FlgN, here from an unclassified Colwellia, is a chaperone of bacterial flagellar export. Its binding site lay mainly on two helical stretches, where nonpolar side chains sat among charged and polar ones.

Target sequence: MAALAAEQLIAQQLLNLQQLEHLLSVEKEILQQQDPEALISVTEQKRALLEAIQKLDEQNAQNILVKNEIASGIHHKDITEIEAILLRCKDKNHINGQIIQHSSLAAERMKNSLLENHNRSSMTYNSKGKKSGGLSSLGIKA

Starting minibinder, 66 residues: MDAFARYDEERGYLYLRVRGREYFIPVPWMDRDSARDLFLLLAYMLYNGGEISREEFERLYEELSQ

This is the structural model for those sequences.
């Protein structure tokens, strides 16, 4: 059972989430810069921060004092801010996930190009599932 | 010696070894497809930056696409 006052535990989680929001903005910049060492580093920082957030959330869920104080509404302002930050983090993580997904398609196109001596495979699929085509989108290049 | 990658879905991490460097990249919060996209992107960045060869990238791609 945590020895800290509920106010301190809630404030720490708020700080953790503010740090997560910042880290997600940094992650976006790294994805756009395509810096592999920075990407590895930010992923580890994100892991450590998410682990800290999860552990504190589990401690609070088991702490009857924290649960009672939250239910009382005494911490409404901080809880509302936590919820707002969580929504922004969810949006930023979704955007970063889209960047990762779209950029990994460049890796797939590059692999297909390397095999491509005959990879006019583009011929059939491109007319349909396609997107690709190869016209327009010049591909994310190296 | 060569490039090697293994995704441990149960524990949620990628082990990556390339040119004598080892990386343990934990992503337990990501689903399998998202984690693979991240790891393929990382391999592409390493290739694009000259850290691994074309052959090494192809090997990593094959291992991560399982």
């Amino acid at each position: 059972m945590a020895a800290l006052a509920a106010e301190q535990l809630i404030a720490q989680q708020l700080l953790n989430l503010q740090q997560l929001e910042h880290l997600l903005s940094v992650e976006k910049e790294i994805l756009q810069q395509q810096d592999p060492e920075a990407l590895i580093s930010v992923t580890e920082q994100k892991r450590a921060l998410l682990e800290a957030i999860q552990k504190l959330d589990e401690q609070n869920a088991q702490n009857i004092l924290v649960k009672n104080e939250i239910a009382s509404g005494i911490h409404h302002k901080d809880i509302t801010e936590i919820e707002a930050i969580l929504l922004r983090c969810k949006d930023k993580n979704h955007i970063n996930g889209q960047i990762i997904q779209h950029s990994s398609l460049a890796a797939e196109r590059m692999k297909n190009s390397l095999l491509e001596n005959h990879n006019r495979s583009s011929m059939t699929y491109n007319s349909k599932g396609k997107k690709s085509g190869g016209l327009s989108s010049l591909g994310i290049k190296a | 010696m060569d490039a090697f990658a293994r995704y441990d879905e149960e524990r949620g991490y990628l082990y990556l070894r390339v040119r004598g460097r080892e990386y343990f990249i934990p992503v337990p919060w990501m689903d399998r497809d998202s984690a693979r996209d991240l790891f393929l992107l990382l391999a592409y960045m390493l290739y694009n930056g000259g850290e691994i060869s074309r052959e090494e990238f192809e090997r990593l791609y094959e291992e991560l696409s399982q």

The binder met the target through its third strand, the following loop and two helices. All structures and outcomes described here were computed, not measured.

## Design 1: Trp29Lys

The binder's loop residue Trp29 lay against target Lys46, Arg47 and Leu50. The sequence containing Trp29Lys was predicted to bind more loosely than the start. It could not be placed reliably; lysine probably sacrificed aromatic surface while bringing positive charges together.

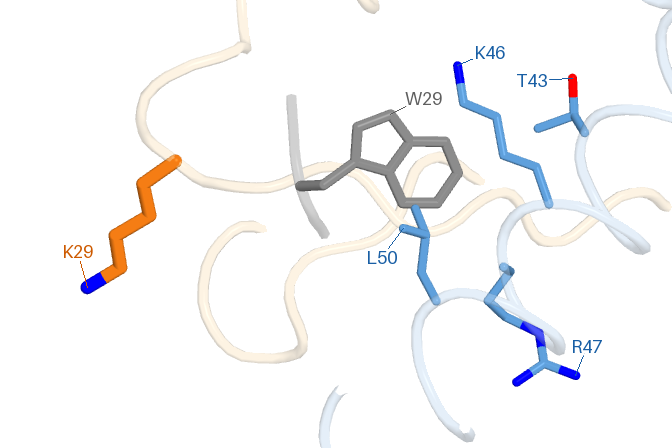
Trp29Lys laid onto the earlier pose, with the old side chain gray, the new one orange, and target Thr43, Lys46, Arg47 and Leu50 blue. Only one of the repeated predictions is pictured each time, with dashes for its possible hydrogen bonds; the text counts only contacts that most of the models share.

## Design 2: Leu38Ala/Leu46Gln

In the binder's first helix, Leu38 touched target Leu39 and Ile100, and Leu46 touched target Pro36. Leu38Ala/Leu46Gln was predicted to underperform the running best by a wide margin. No dependable pose emerged, and lost nonpolar contact at either position could have been responsible.

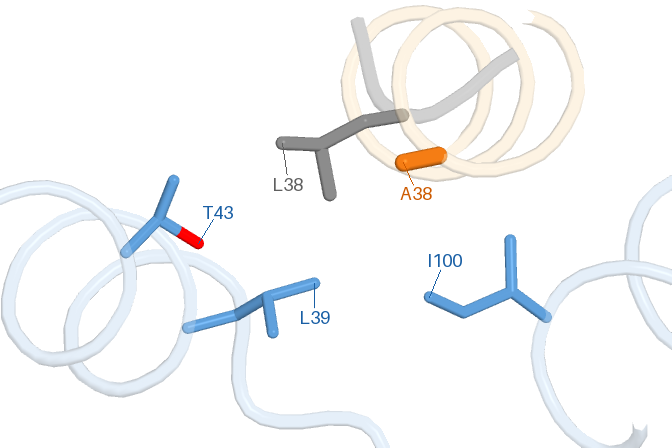
Leu38Ala beside target Leu39, Thr43 and Ile100.

## Design 3: Asp37Ala/Tyr61Met

Asp37, in the binder's first helix, hydrogen-bonded to target Ser104; Tyr61, in its second, rested on target Glu108 and Lys111. The binder with Asp37Ala/Tyr61Met was a stronger predicted hit and became the running best. Ala37 only grazed target Ile100, Gln101 and Ser104, while Met61 kept the Lys111 contact. Removing a charge from the interface may have helped, but neither substitution was tested alone.

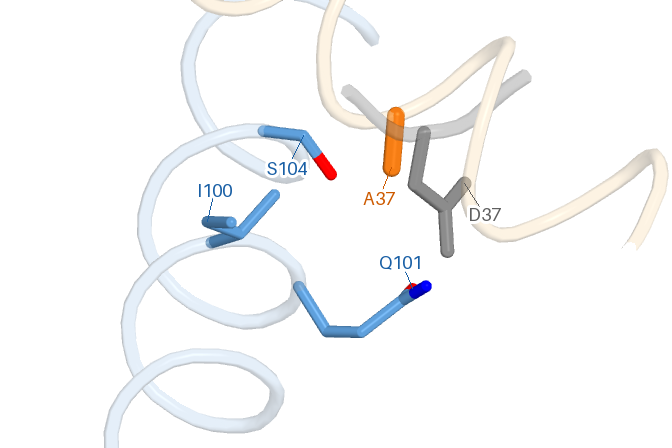
Asp37Ala beside target Ile100, Gln101 and Ser104.

## Design 4: Trp29His/Leu38Arg/Ile52Ala

Binder Trp29 touched target Lys46, Arg47 and Leu50, Leu38 touched target Leu39 and Ile100, and loop residue Ile52 had no lasting partner. The sequence containing Trp29His/Leu38Arg/Ile52Ala was predicted to bind more loosely. The binder shifted, none of the new residues held a contact, and Met61 left target Lys111. The individual effects could not be separated here.

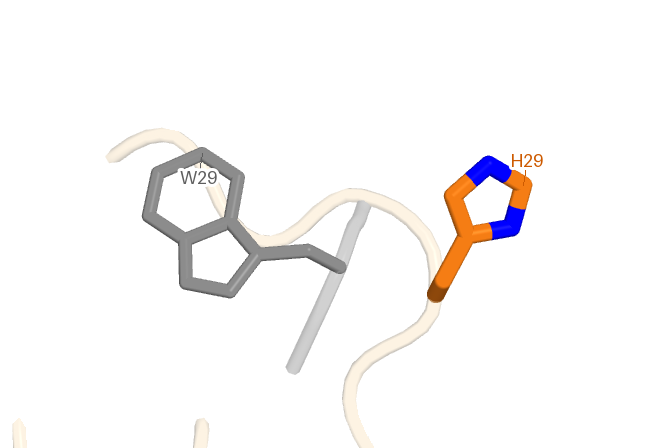
Trp29His, with the old binder laid onto the new pose and no target residue near enough to draw.

## Design 5: Met61Arg

Binder Met61 leaned on target Lys111. In the predictions, Met61Arg fell far behind the running best. Its placement was uncertain, but repulsion between arginine and that lysine was a plausible cause.

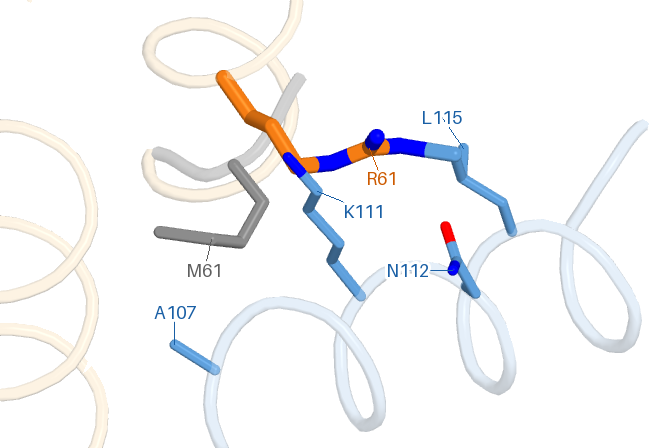
Met61Arg beside target Ala107, Lys111, Asn112 and Leu115.

## Design 6: Tyr23Phe

On the binder's third strand, Tyr23 hydrogen-bonded to target Glu37 and touched target Ile40. The binder with Tyr23Phe was a far weaker predicted hit. It had no reliable pose. Since phenylalanine lacks only the hydroxyl, that group probably mattered.

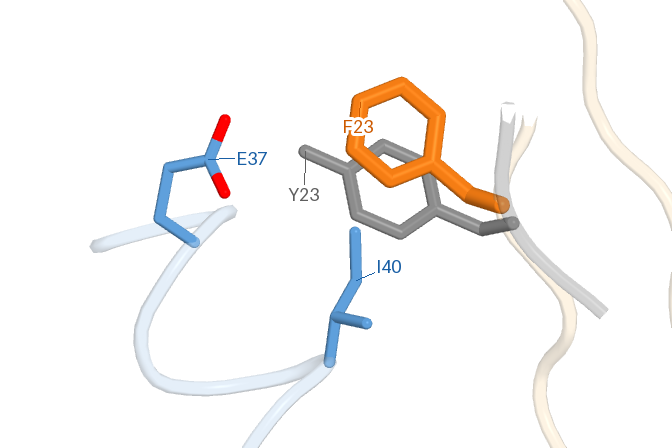
Tyr23Phe laid onto the earlier pose, beside target Glu37 and Ile40.

## Design 7: Leu38His

Binder Leu38 sat against target Leu39 and Ile100. The sequence containing Leu38His was predicted to bind much more loosely. No convincing complex emerged; histidine's rigid polar ring may have fitted poorly without reaching a polar partner.

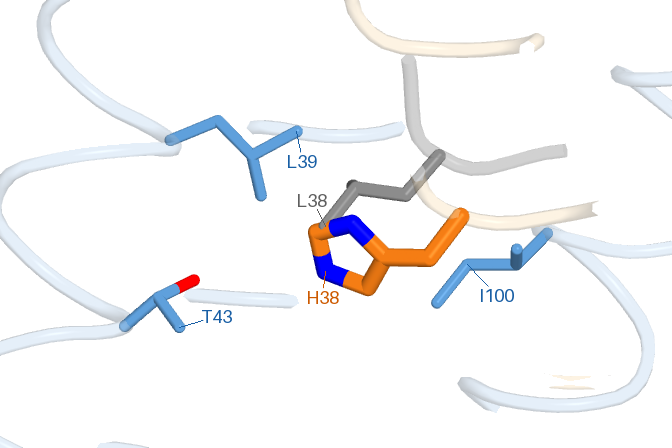
Leu38His beside target Leu39, Thr43 and Ile100.

## Design 8: Asp33Ala/Leu41Glu

In the binder's first helix, Asp33 brushed target Gln101, and Leu41 pressed against target Ile100 and Ser103. Asp33Ala/Leu41Glu was predicted to underperform the running best badly. The pose was unresolved. Burying a carboxylate against isoleucine was a likely cost, although Asp33Ala may have contributed.

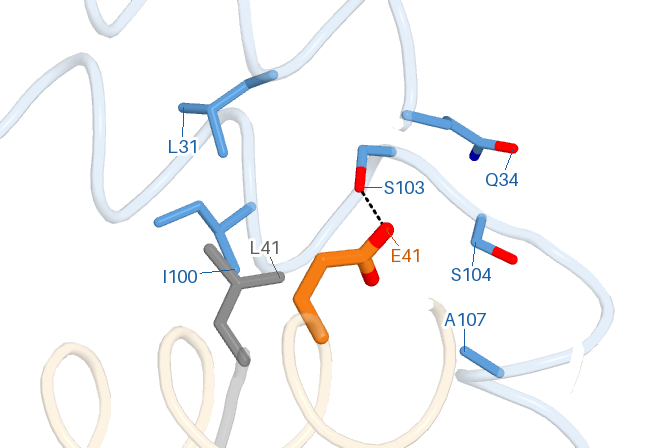
Leu41Glu among target Leu31, Gln34, Ile100 and Ser103.

## Design 9: Leu38Arg

Binder Leu38 still contacted target Leu39 and Ile100. The binder with Leu38Arg alone was a far stronger predicted hit and became the running best. In a shifted pose, Arg38 kept target Ile100, formed a salt bridge with target Glu27 and hydrogen-bonded to target Thr43, despite the nearby positive charge of target Lys46. Binder Trp29 also reached target Lys141 and Ala142, hydrogen-bonding to the latter's backbone.

Arginine probably suited this position because its long stem preserved nonpolar contact while its charged tip reached polar partners. In design 4, the accompanying substitutions had apparently masked this benefit.

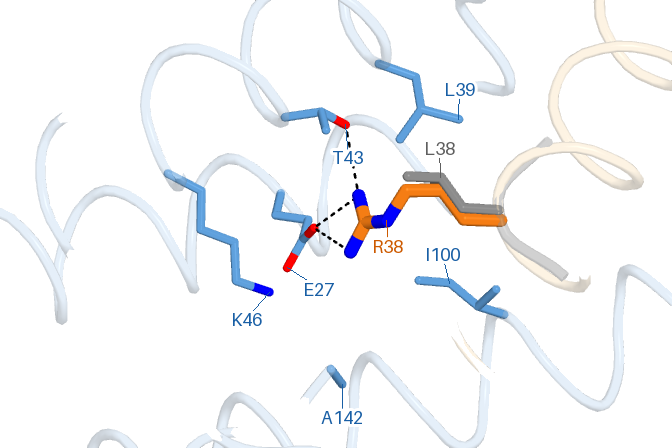
Leu38Arg, with the old binder laid onto the new pose, among target Glu27, Leu39, Thr43, Lys46 and Ile100.

## Design 10: Trp29Arg

Binder Trp29 now touched target Thr43, Lys46, Arg47, Leu50, Lys141 and Ala142. The sequence containing Trp29Arg was predicted to bind far more loosely. Arg29 found no stable partner, and the binder moved, losing contacts at Ile25, Pro28 and Met30, though its Arg19 gained a salt bridge with target Glu37. The basic patch probably disfavored another positive charge.

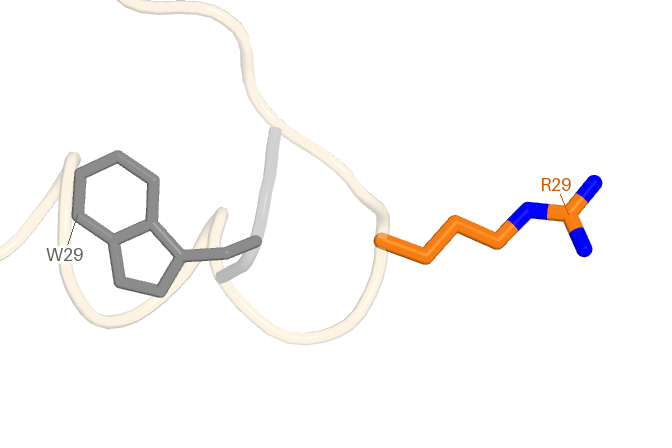
Trp29Arg, with the old binder laid onto the new pose and no target residue within drawing range.

## Design 11: Leu41Met/Glu58Asp/Met61Glu

Binder Leu41 touched target Ile100 and Ser103, Glu58 skimmed target Leu114 and Leu115, and Met61 lay along target Ala107, Glu108 and Lys111. Leu41Met/Glu58Asp/Met61Glu was predicted to trail the running best by far. No trustworthy pose resulted. Repulsion between Glu61 and target Glu108 was one possible cause among several.

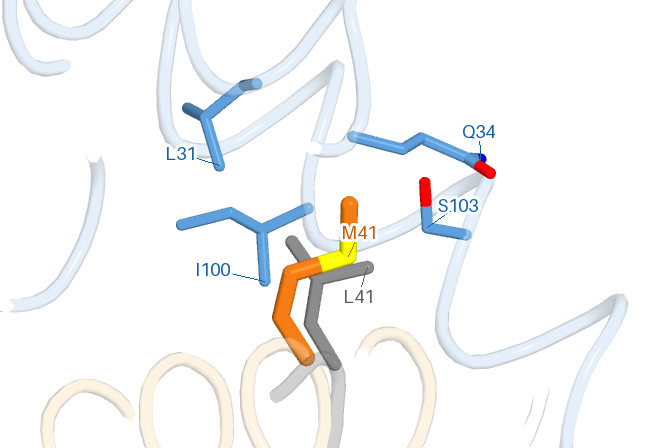
Leu41Met beside target Leu31, Gln34, Ile100 and Ser103.

## Design 12: Trp29His/Asp31Gln/Arg54Ala

Binder Trp29 covered the patch around target Arg47, its loop neighbor Asp31 grazed target Lys131 and Lys141, and second-helix Arg54 touched target Leu114. The binder with Trp29His/Asp31Gln/Arg54Ala was a much weaker predicted hit. Its position was uncertain. Losing the large indole ring may have hurt, as with other Trp29 replacements, but that effect was not isolated.

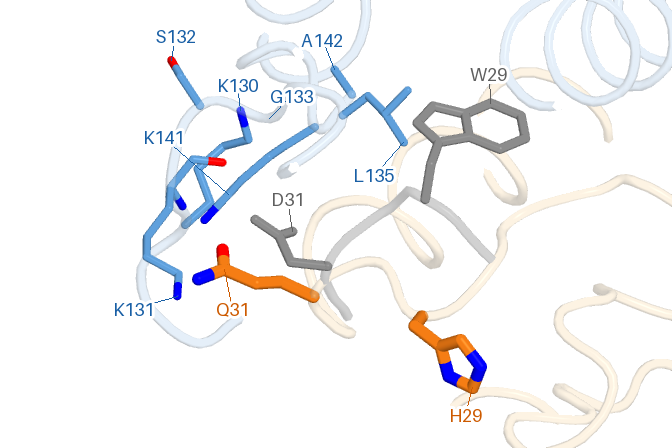
Trp29His and Asp31Gln laid onto the earlier pose, near target Lys131, Leu135, Lys141 and Ala142.

## Design 13: Tyr44Thr

Tyr44, in the binder's first helix, covered target Ala106, Ala107 and Met110. The sequence containing Tyr44Thr was predicted to bind more loosely. Thr44 merely brushed target Gln34, Ala107 and Met110, and binder Trp29, Leu41 and Met45 also lost contacts. Threonine was probably too short to cover this nonpolar surface.

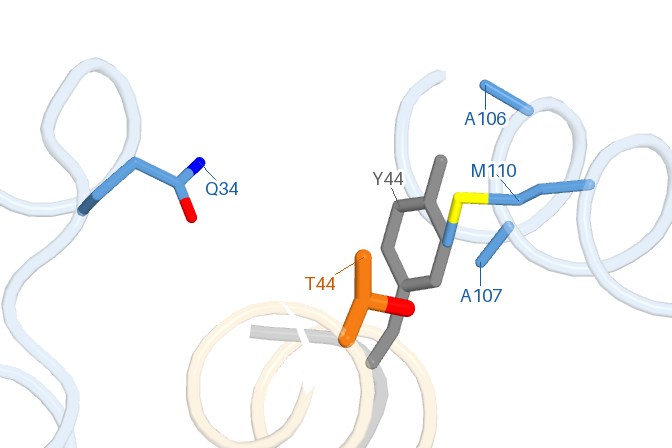
Tyr44Thr beside target Gln34, Ala106, Ala107 and Met110.

## Design 14: Leu40Asn/Met45Phe/Arg54Glu

In the binder's first helix, Leu40 touched target Glu108, and Met45 nestled among target Leu31, Gln34, Pro36 and Leu39; binder Arg54 met target Leu114. Leu40Asn/Met45Phe/Arg54Glu was predicted to outperform the running best and replaced it.

Asn40 hydrogen-bonded to target Ser104 and Glu108, while Phe45 and Glu54 kept their predecessors' partners. Binder Asn48 gained a hydrogen bond to target Gln34, and Trp29 released target Lys141 and Ala142. Better polar pairing and fuller aromatic packing may both have helped, though no single substitution could be credited.

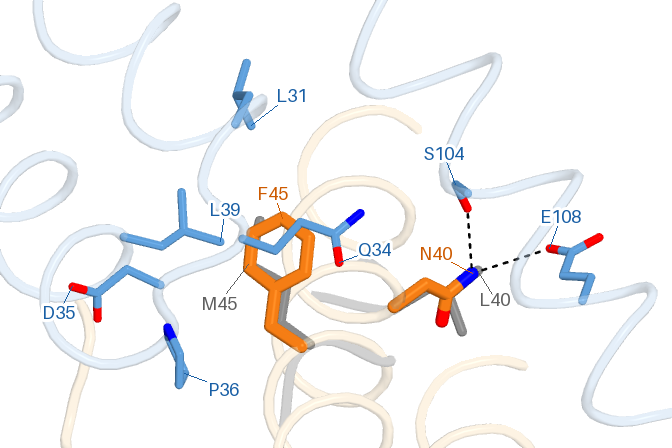
Met45Phe and Leu40Asn with target Leu31, Gln34, Pro36, Leu39, Ser104 and Glu108.

## Design 15: Asn40Asp

Binder Asn40 bridged target Ser104 and Glu108. The binder with Asn40Asp was a weaker predicted hit than the running best. Asp40 kept the hydrogen bond to Ser104 but lost that to Glu108, probably because an amide can donate a hydrogen bond to glutamate whereas a carboxylate repels it.

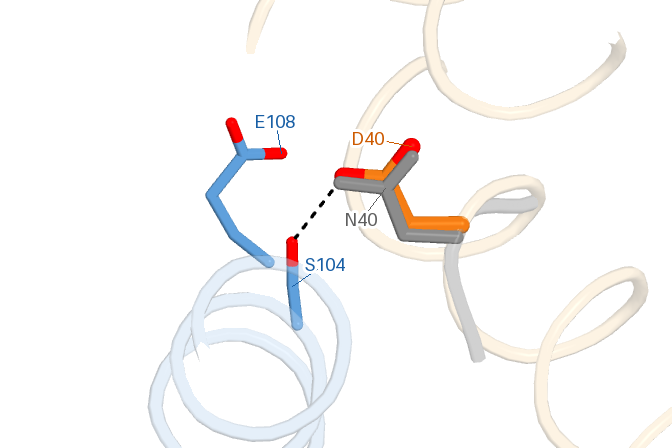
Asn40Asp beside target Ser104 and Glu108.

## Design 16: Glu51Ser

The binder's loop residue Glu51 sat near the like-charged target Glu37. The sequence containing Glu51Ser was predicted to bind about as tightly and was not carried forward. Ser51 made no persistent contact, and binder Phe45 lost target Leu31. Any repulsion relieved was presumably small or offset.

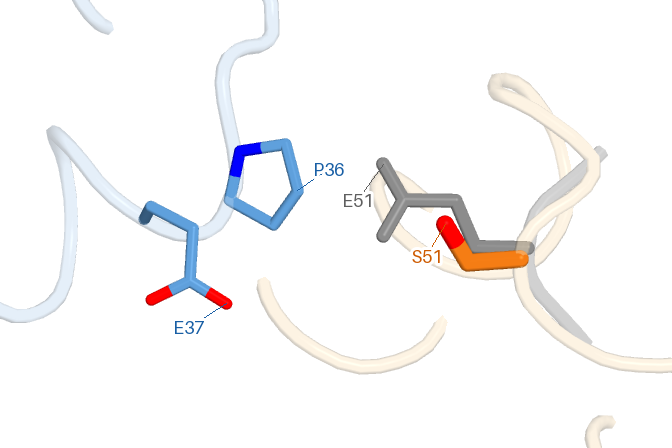
Glu51Ser near target Pro36 and Glu37.

## Design 17: Phe45Trp/Leu46His

Binder Phe45 lay among target Leu31, Gln34, Pro36 and Leu39, and binder Leu46 shared that proline. Phe45Trp/Leu46His greatly underperformed the running best in the predictions. Both positions kept their partners and Trp45 added target Asp35, but binder Ile25, Pro28 and Trp29 lost contacts. The larger rings may have disturbed the fit of the strand and loop.

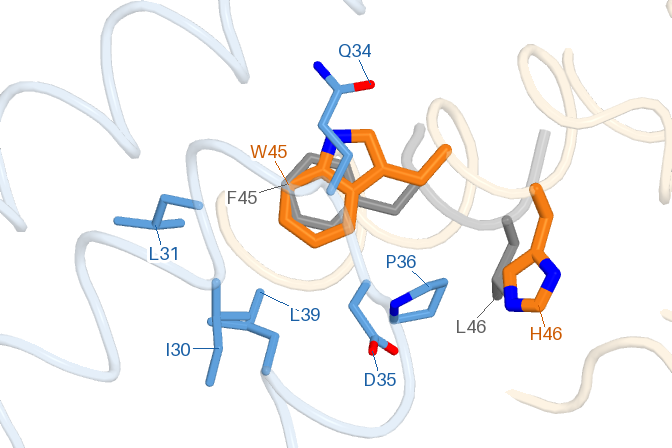
Phe45Trp/Leu46His among target Leu31, Gln34, Asp35, Pro36 and Leu39.

## Design 18: Leu46Asn/Glu55Tyr

Binder Leu46 rested on target Pro36, and second-helix Glu55 just reached target His118. The binder with Leu46Asn/Glu55Tyr was a far weaker predicted hit. It could not be positioned with confidence. Every polar replacement of Leu46 had fared poorly, suggesting that the proline preferred a nonpolar partner, although none came alone.

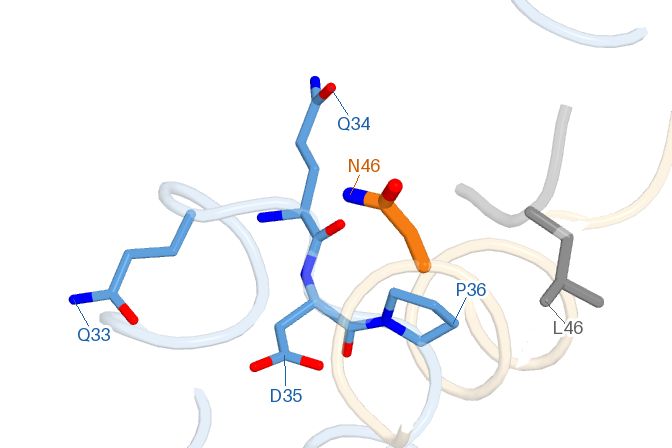
Leu46Asn laid onto the earlier pose, beside target Gln33, Gln34, Asp35 and Pro36.

## Design 19: Phe24Trp/Pro26Lys

On the binder's third strand, Phe24 grazed target Glu44 and Pro26 lay against target Arg47. The sequence containing Phe24Trp/Pro26Lys was predicted to bind much more loosely. Trp24 held no contact, Lys26 still touched target Arg47, and binder Ile25, Pro28 and Phe45 lost contacts, despite gains at Phe39 and Glu62. Charge repulsion or the loss of proline's rigidity may have contributed, as may the bulkier Trp24.

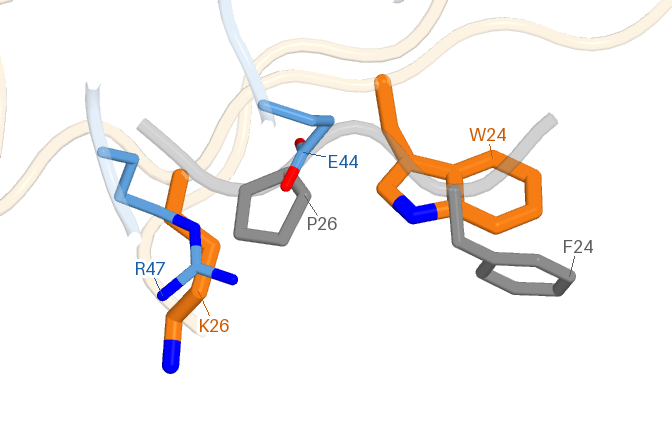
Pro26Lys and Phe24Trp beside target Glu44 and Arg47.

## What the target wanted

Design 14 was the overall best, carrying Asp37Ala/Leu38Arg/Leu40Asn/Met45Phe/Arg54Glu/Tyr61Met, and was predicted to bind far better than the start.

Final sequence: MDAFARYDEERGYLYLRVRGREYFIPVPWMDRDSARARFNLLAYFLYNGGEISEEEFERLMEELSQ

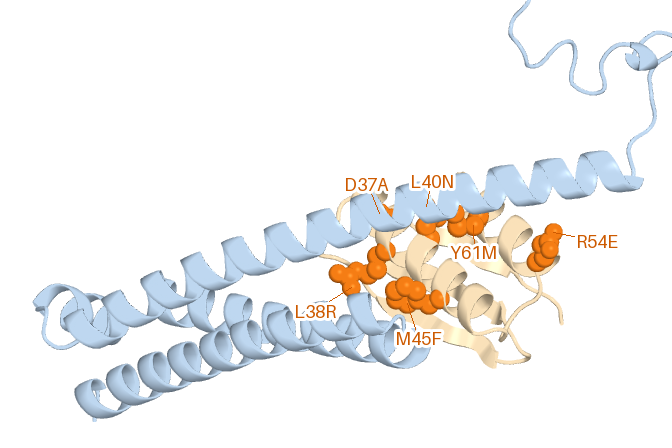
The final complex, with the target pale blue, the binder pale orange, and side chains differing from the start as orange spheres.

The predictions favored a largely nonpolar first helix on the binder: Leu41 against target Ile100, a large ring at position 44 over target Ala107 and Met110, and Leu42, Phe45 and Leu46 around target Pro36. They also favored well-placed polar groups on that helix, most clearly Arg38 reaching target Glu27 and Thr43, and an amide at position 40 bridging target Ser104 and Glu108. On the flanks, they favored Tyr23, hydroxyl intact, by target Ile40, Trp29 across target Lys46, Arg47 and Leu50, and uncharged Met61 by target Glu108 and Lys111.

Single substitutions argued against positive charge at binder positions 29 and 61, histidine at 38, aspartate at 40 and a short side chain at 44. Combined substitutions suggested, less firmly, avoiding lysine at 26, glutamate at 41 or 61, and polar residues at 46.